# Changing a minibinder against methionine–tRNA ligase

The target is methionine–tRNA ligase from the Patescibacteria group.

Target sequence: MVTHDDFKKIEIRVGEILSAERLEGSEKLLKLSVDLGEERPRQVIAGIAPFFLDPFVLVGKRCAFAANLEPRQILGEISEAMILAAASKQSLSLLEVGSAIPSGMLIR

Starting binder sequence: QRWEDLSEEERERRREIRRAGYRVMNRGLPLIFPDDKERARELHKRFKEVADLGANAFVEKLETDPEMREVFDRMMALEAQ

Here is the predicted structure of the unmutated complex.
Amino acid sequence: MVTHDDFKKIEIRVGEILSAERLEGSEKLLKLSVDLGEERPRQVIAGIAPFFLDPFVLVGKRCAFAANLEPRQILGEISEAMILAAASKQSLSLLEVGSAIPSGMLIR
Amino acid sequence: QRWEDLSEEERERRREIRRAGYRVMNRGLPLIFPDDKERARELHKRFKEVADLGANAFVEKLETDPEMREVFDRMMALEAQ
């Protein structure tokens, strides 16, 4: 069981995907540039490439990101946030925000 | 001017300009240069390098690079149609 206070430690924020490309050397990873309301976009490395034949379809989507995880190095690249998704073996759905909610807004 | 000294309204305006820069890269360059793929590729690289540095750097680059400014303005005009 996790407490409400435990859950509040995770910052989930709205991010807009500015660019998406396949990470060289991987069939599973995309490299995203994400606007999370800061001066610099964040790089996000996400294992969602098999579900998006053309990563360009992701550009412009406003999605939920975990924004306060420690950065991770993945195949020589730094991932600075995590995109939230629901996935099975054969399908994936990103958690998208339906209206023009500003980048960086906290999701609660 | 430093990012931290800007009003929230100005910060948002600069982020919006940077978002438009990504639209130039993603959609605009093929429309503007359908017959000059090498120029489109070179411009894509230039836009990406500066936009990835941040909204402030991107706005400042548009002020000092006439070619990027012209391309950006052409994209904005296309979107207004």

All structures and binding effects here are computed, not measured, and may be mistaken.

## R19->V + R27->F

Would the R19->V + R27->F mutant outcompete the starting binder for the target?

Prediction: Plausibly not; they look evenly matched. In the binder's first helix, V19 keeps contact with target L18 but loses the salt bridge to target D35. Binder F27 rests on target F56 as arginine did, and binder R18 gains a hydrogen bond to the target's E38 backbone. The lost bridge seems dispensable or compensated. The starting design stays.

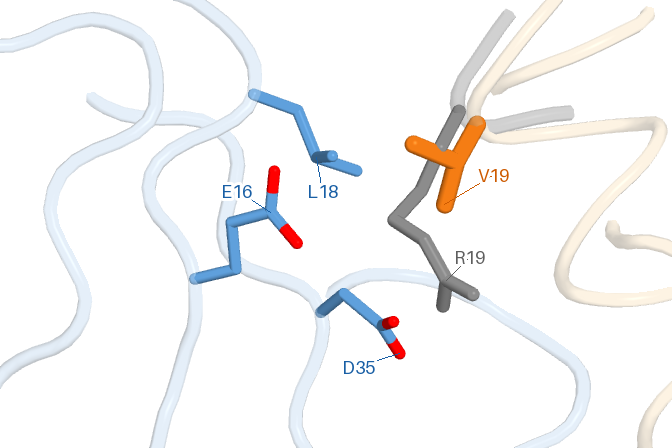
R19->V near target E16, L18 and D35, with the old side chain gray, the new one orange and target residues blue. The close-ups each come from a single predicted structure, whose polar contacts are dashed; a bond that most other predictions lack is treated as absent in the text.

## R15->N

Does the R15->N mutant bind less well than the best design so far?

Prediction: Yes, less well. Binder R15, in the first helix, lies against target G37 and hydrogen-bonds to its backbone. The shorter, neutral asparagine only grazes target E38 and E39, and binder R19 comes away from target L18. This acidic loop may favor reach, positive charge or both. R15 stays.

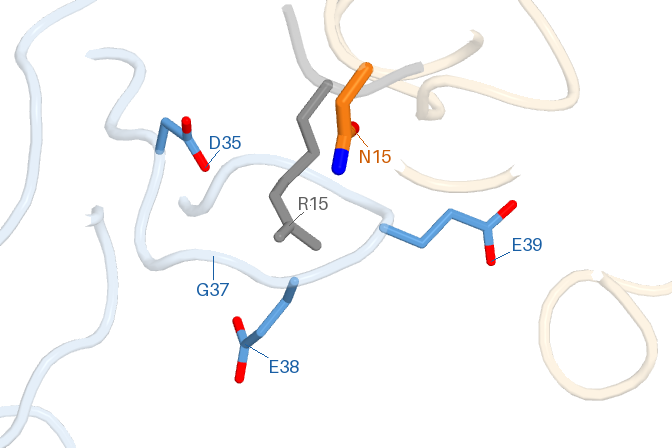
R15->N beside target D35, G37, E38 and E39.

## R15->K + R19->E

Suppose R15->K + R19->E is introduced. What happens to binding?

Prediction: Binding stays put. Binder K15 makes no lasting contact, and E19 brings negative charge near target E16 and D35. Binder R18 loses its packing against target P41, and binder A55 its backbone hydrogen bond with target E39, while binder K48 settles against target E21, near target K31. These mostly unfavorable shifts do not explain the tie, though retaining positive charge at position 15 may help. Neither change is kept.

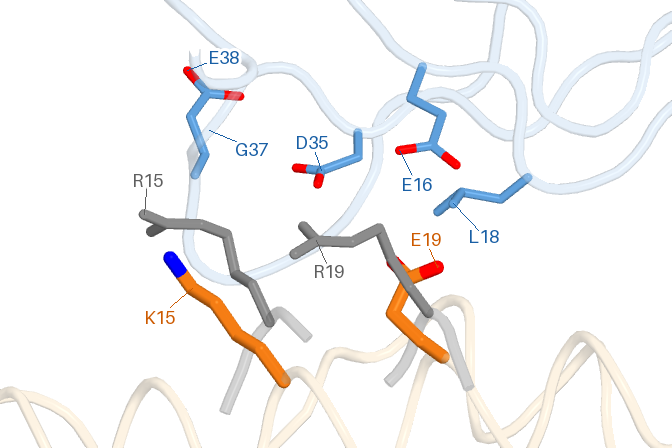
R15->K and R19->E with target E16, L18, D35, G37 and E38.

## R15->E + N56->D

Is the effect of R15->E + N56->D on affinity enhancing, neutral or detrimental?

Prediction: Strongly detrimental. Before the changes, binder R15 holds target G37, and N56, in the binder's third helix, brushes target E39. The mutant cannot be placed reliably on the target. Both changes add negative charge facing an acidic loop, so repulsion is a reasonable inference. Both are dropped.

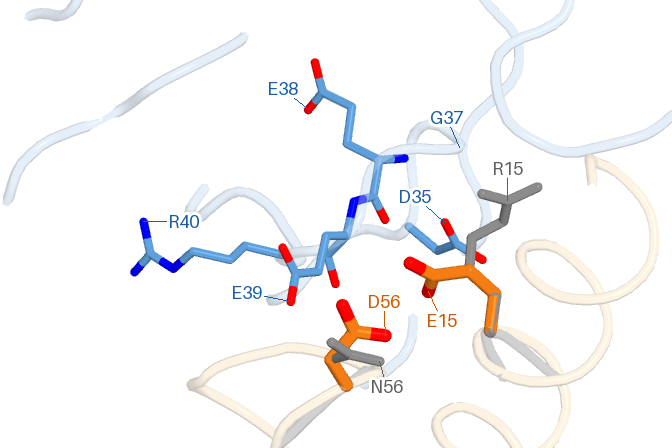
R15->E and N56->D laid onto the earlier design's pose, near target D35, G37, E38, E39 and R40.

## K48->R + N56->D

Would the K48->R + N56->D mutant outcompete the best design so far?

Prediction: No, plausibly it would lose. K48, in the binder's second helix, lightly touches target S19, E21 and S33; the mutant's contacts are uncertain. Arginine preserves the charge, whereas binder D56 might repel target E39, but neither change is tested alone. The starting design remains.

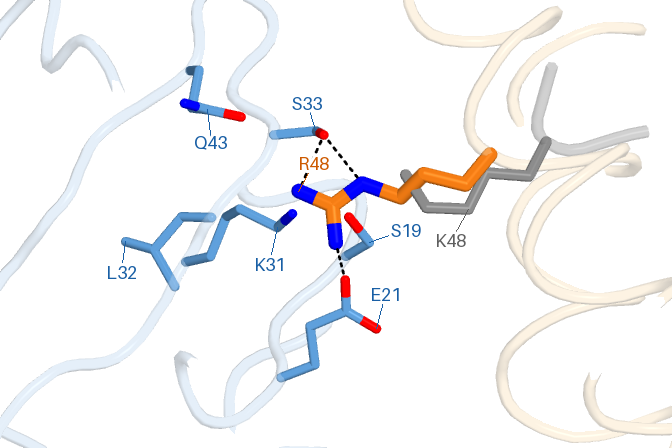
K48->R among target S19, E21, K31 and S33.

## W3->H + R15->L

Does the W3->H + R15->L mutant bind less well than the best design so far?

Prediction: Yes, less well. W3, in a binder loop, lies against target E39. Histidine offers less surface there, and leucine lacks the charge and side-chain hydrogen bonding of binder R15. Either loss could matter, but no dependable bound arrangement emerges to inspect. Both changes are discarded.

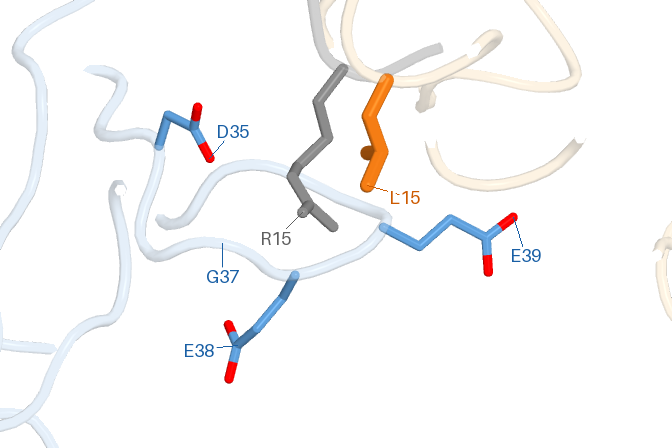
R15->L facing target D35, G37, E38 and E39.

## R19->K + D52->S

What happens to binding when R19->K + D52->S is introduced?

Prediction: Binding increases. Binder K19 keeps contact with target L18 and forms a salt bridge with target E16 in place of D35. In the second helix, S52 skims target R40 and P41, much as aspartate did. Binder K48 gains a salt bridge to target E21, though close to target K31. New charge pairing or one less acid facing an acidic surface could account for the gain. Both changes carry forward.

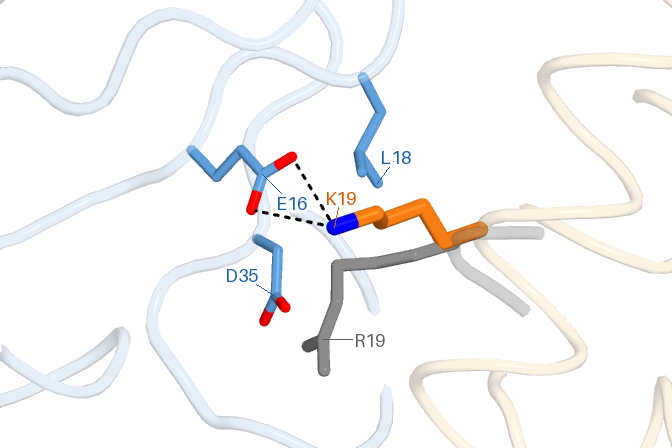
R19->K with target E16, L18 and D35.

## E8->P + K48->E

Classify the effect of E8->P + K48->E on affinity: enhancing, neutral or detrimental?

Prediction: Enhancing. Position 8, in the binder's first helix, has no persistent target contact before or after. Binder E48 removes the like-charge pairing with target K31 but trades the salt bridge with target E21 for another such pairing. Binder R15 also loses its hydrogen bond to target G37, and binder N56 its packing against target E39. The contacts do not readily explain the gain. Both changes are kept.

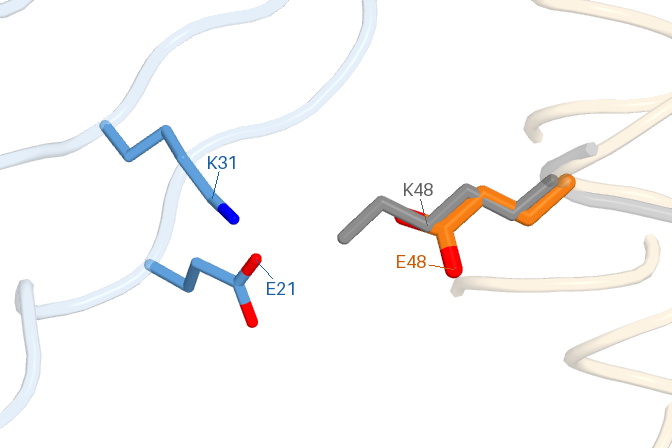
K48->E near target E21 and K31.

## L53->F

Would the L53->F mutant outcompete the best design so far?

Prediction: No, plausibly it would lose. L53, in the binder's second helix, only grazes target R40, and phenylalanine adds just a faint touch of target E39. The ring may fit poorly at this edge, although the contacts show no clear cause. L53 stays.

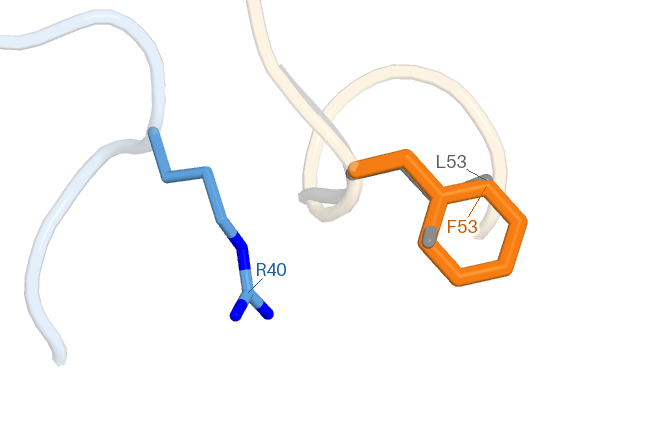
L53->F beside target R40.

## H44->F + R69->K

Does the H44->F + R69->K mutant bind less well than the best design so far?

Prediction: Yes, less well. These positions, in the binder's second and fourth helices, form no stable target contact in either design. The interface offers no explanation; an effect on the binder's own fold is possible. Neither change is adopted.

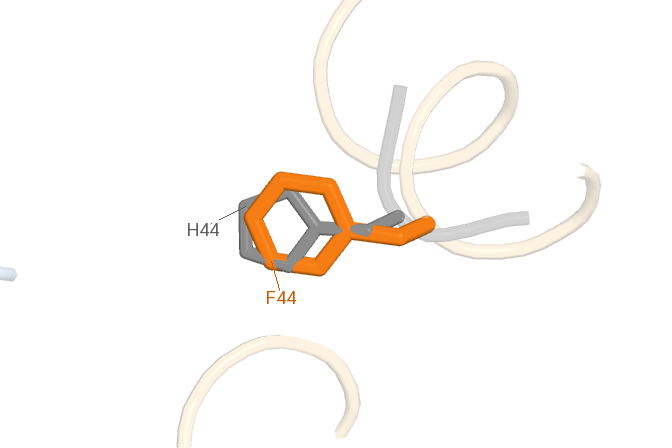
H44->F, with no target residue close enough to draw.

## R15->D + L53->V

Suppose R15->D + L53->V is introduced. What happens to binding?

Prediction: Binding decreases sharply. In the best design so far, binder R15 forms a salt bridge with target D35 and rests on G37. The mutant has no trustworthy placement. Aspartate probably turns that attraction into repulsion, though shortening binder L53 near target R40 may contribute. Both changes are dropped.

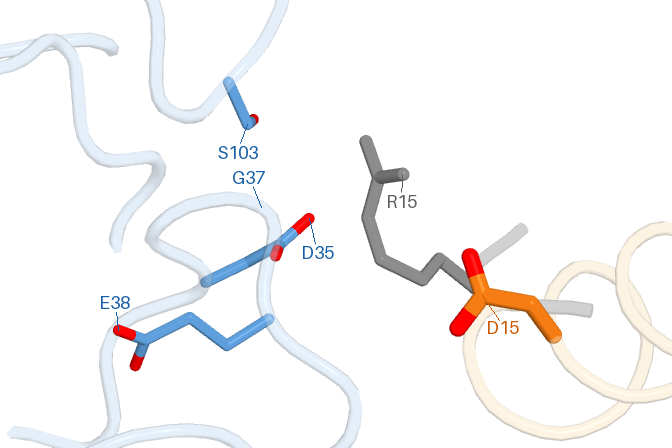
R15->D with target D35, G37, E38 and S103.

## K19->Y + N26->M

Is K19->Y + N26->M enhancing, neutral or detrimental for affinity?

Prediction: Strongly detrimental. Binder K19 bridges to target E16, while N26, farther along the first helix, hydrogen-bonds to the target's L18 backbone and touches F56. Tyrosine lacks the charge, and methionine's side chain cannot donate that bond. With the bound arrangement unresolved, either or both could be responsible. K19 and N26 stay.

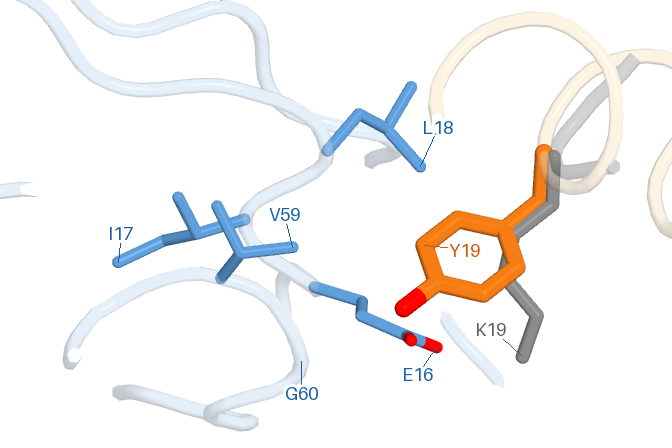
K19->Y laid onto the earlier design's pose, near target E16, I17, L18, V59 and G60.

## W3->N + R15->Y

Would the W3->N + R15->Y mutant outcompete the best design so far?

Prediction: No, plausibly it would lose by a wide margin. The binder gives up both the large ring against target E39 and the charge paired with target D35. Its new contacts cannot be assigned with confidence, but a weakened hold on this acidic stretch seems likely. Neither change is kept.

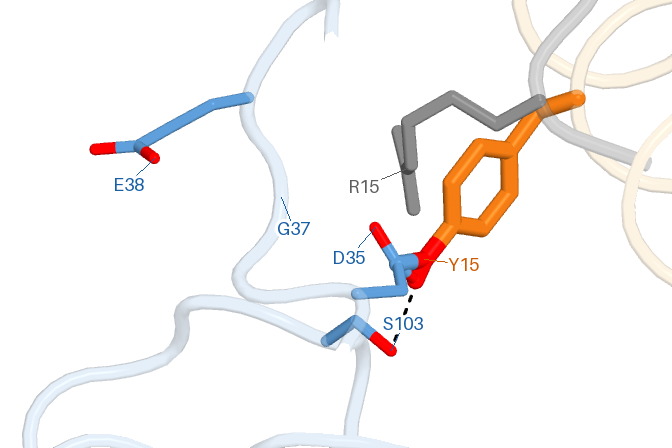
R15->Y near target D35, G37, E38 and S103.

## R15->T

Does the R15->T mutant bind less well than the best design so far?

Prediction: Yes, less well. The salt bridge to target D35 and packing against G37 give way to a faint touch of D35, and binder K19 loses its packing against target E16. This single change supports the inference that position 15 benefits from a long, positive side chain. R15 stays.

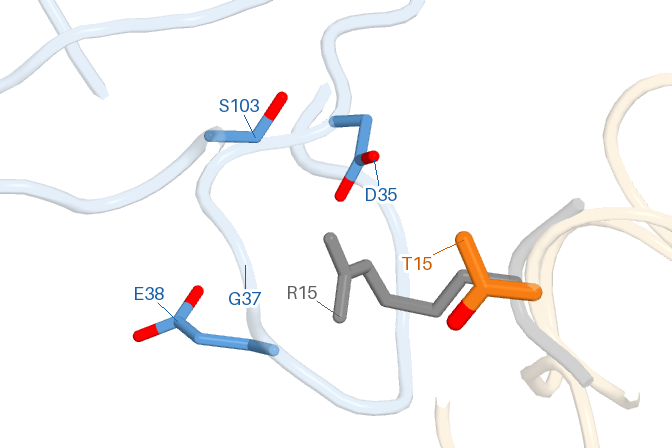
R15->T beside target D35, G37, E38 and S103.

## Y22->F

What happens to binding when Y22->F is introduced?

Prediction: Binding decreases. From the binder's first helix, either ring lies across target L18, S19 and S33, and binder R15 even regains its hydrogen bond to target G37. The contacts leave the loss unexplained, though tyrosine's hydroxyl may suit the polar serines. Y22 stays.

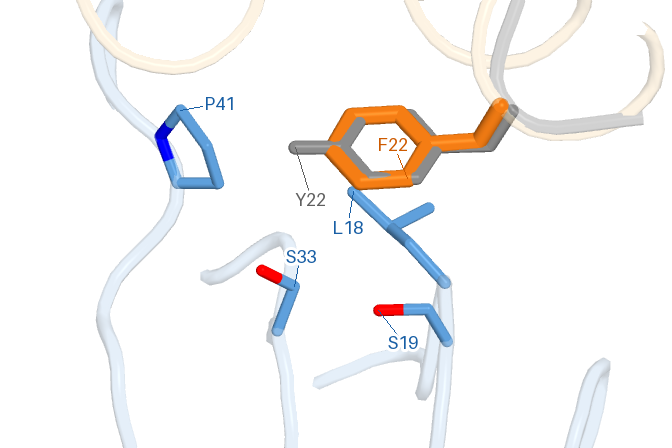
Y22->F against target L18, S19, S33 and P41.

## R18->N

Classify the effect of R18->N on affinity: enhancing, neutral or detrimental?

Prediction: Enhancing. R18, in the binder's first helix, bridges to target D35, hydrogen-bonds to the E39 backbone and rests on P41. Asparagine only brushes E39 and P41. However, binder K19 now packs against and bridges to target D35, and binder Y22 reaches P41, at the cost of their packing against target E16 and S19, respectively. The smaller side chain may make room for its neighbors. The change is kept.

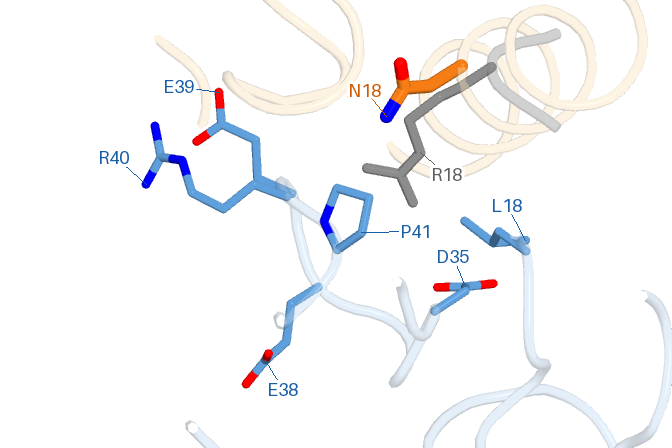
R18->N among target L18, D35, E39 and P41.

## What this target wants from a binder

The best design overall carries E8->P + R18->N + R19->K + K48->E + D52->S. It is predicted to bind far better than the start, with a confidently modelled interface.

Final binder sequence: QRWEDLSPEERERRREINKAGYRVMNRGLPLIFPDDKERARELHKRFEEVASLGANAFVEKLETDPEMREVFDRMMALEAQ

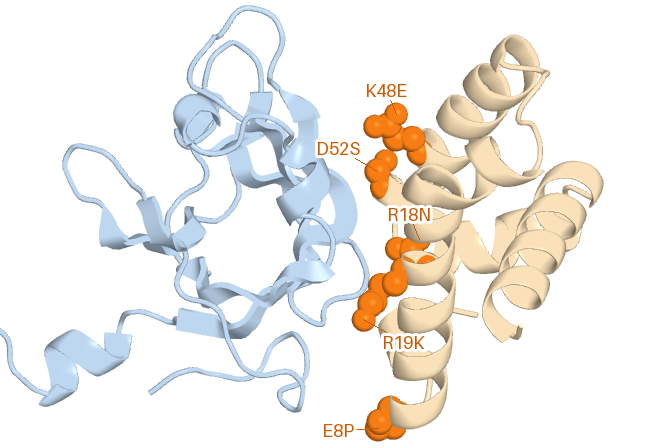
The whole final complex, with the target pale blue, the binder pale orange and side chains that differ from the start as orange spheres.

The predictions favor a first helix that presents long, positive side chains to the target's acids: R15 to target D35, and K19 to target E16 and D35. Position 19 appears more tolerant, since valine and glutamate each occur in a double mutant that ties. More charge is not always favored, as asparagine beats arginine at position 18.

The favored design also keeps tyrosine at 22 against target L18, S33 and P41, N26 bonded to the target's L18 backbone, and N26 and R27 against target F56. Binder W3 and the A55 backbone hold target E39. Binder P8, K19, E48 and S52 each arrive as half of a pair, so their separate value is unknown.

The predictions argue against neutral or acidic residues at binder position 15 and phenylalanine at 22 or 53. Less certainly, because the evidence comes from paired changes, they discourage aspartate at 56 and replacing W3 or N26.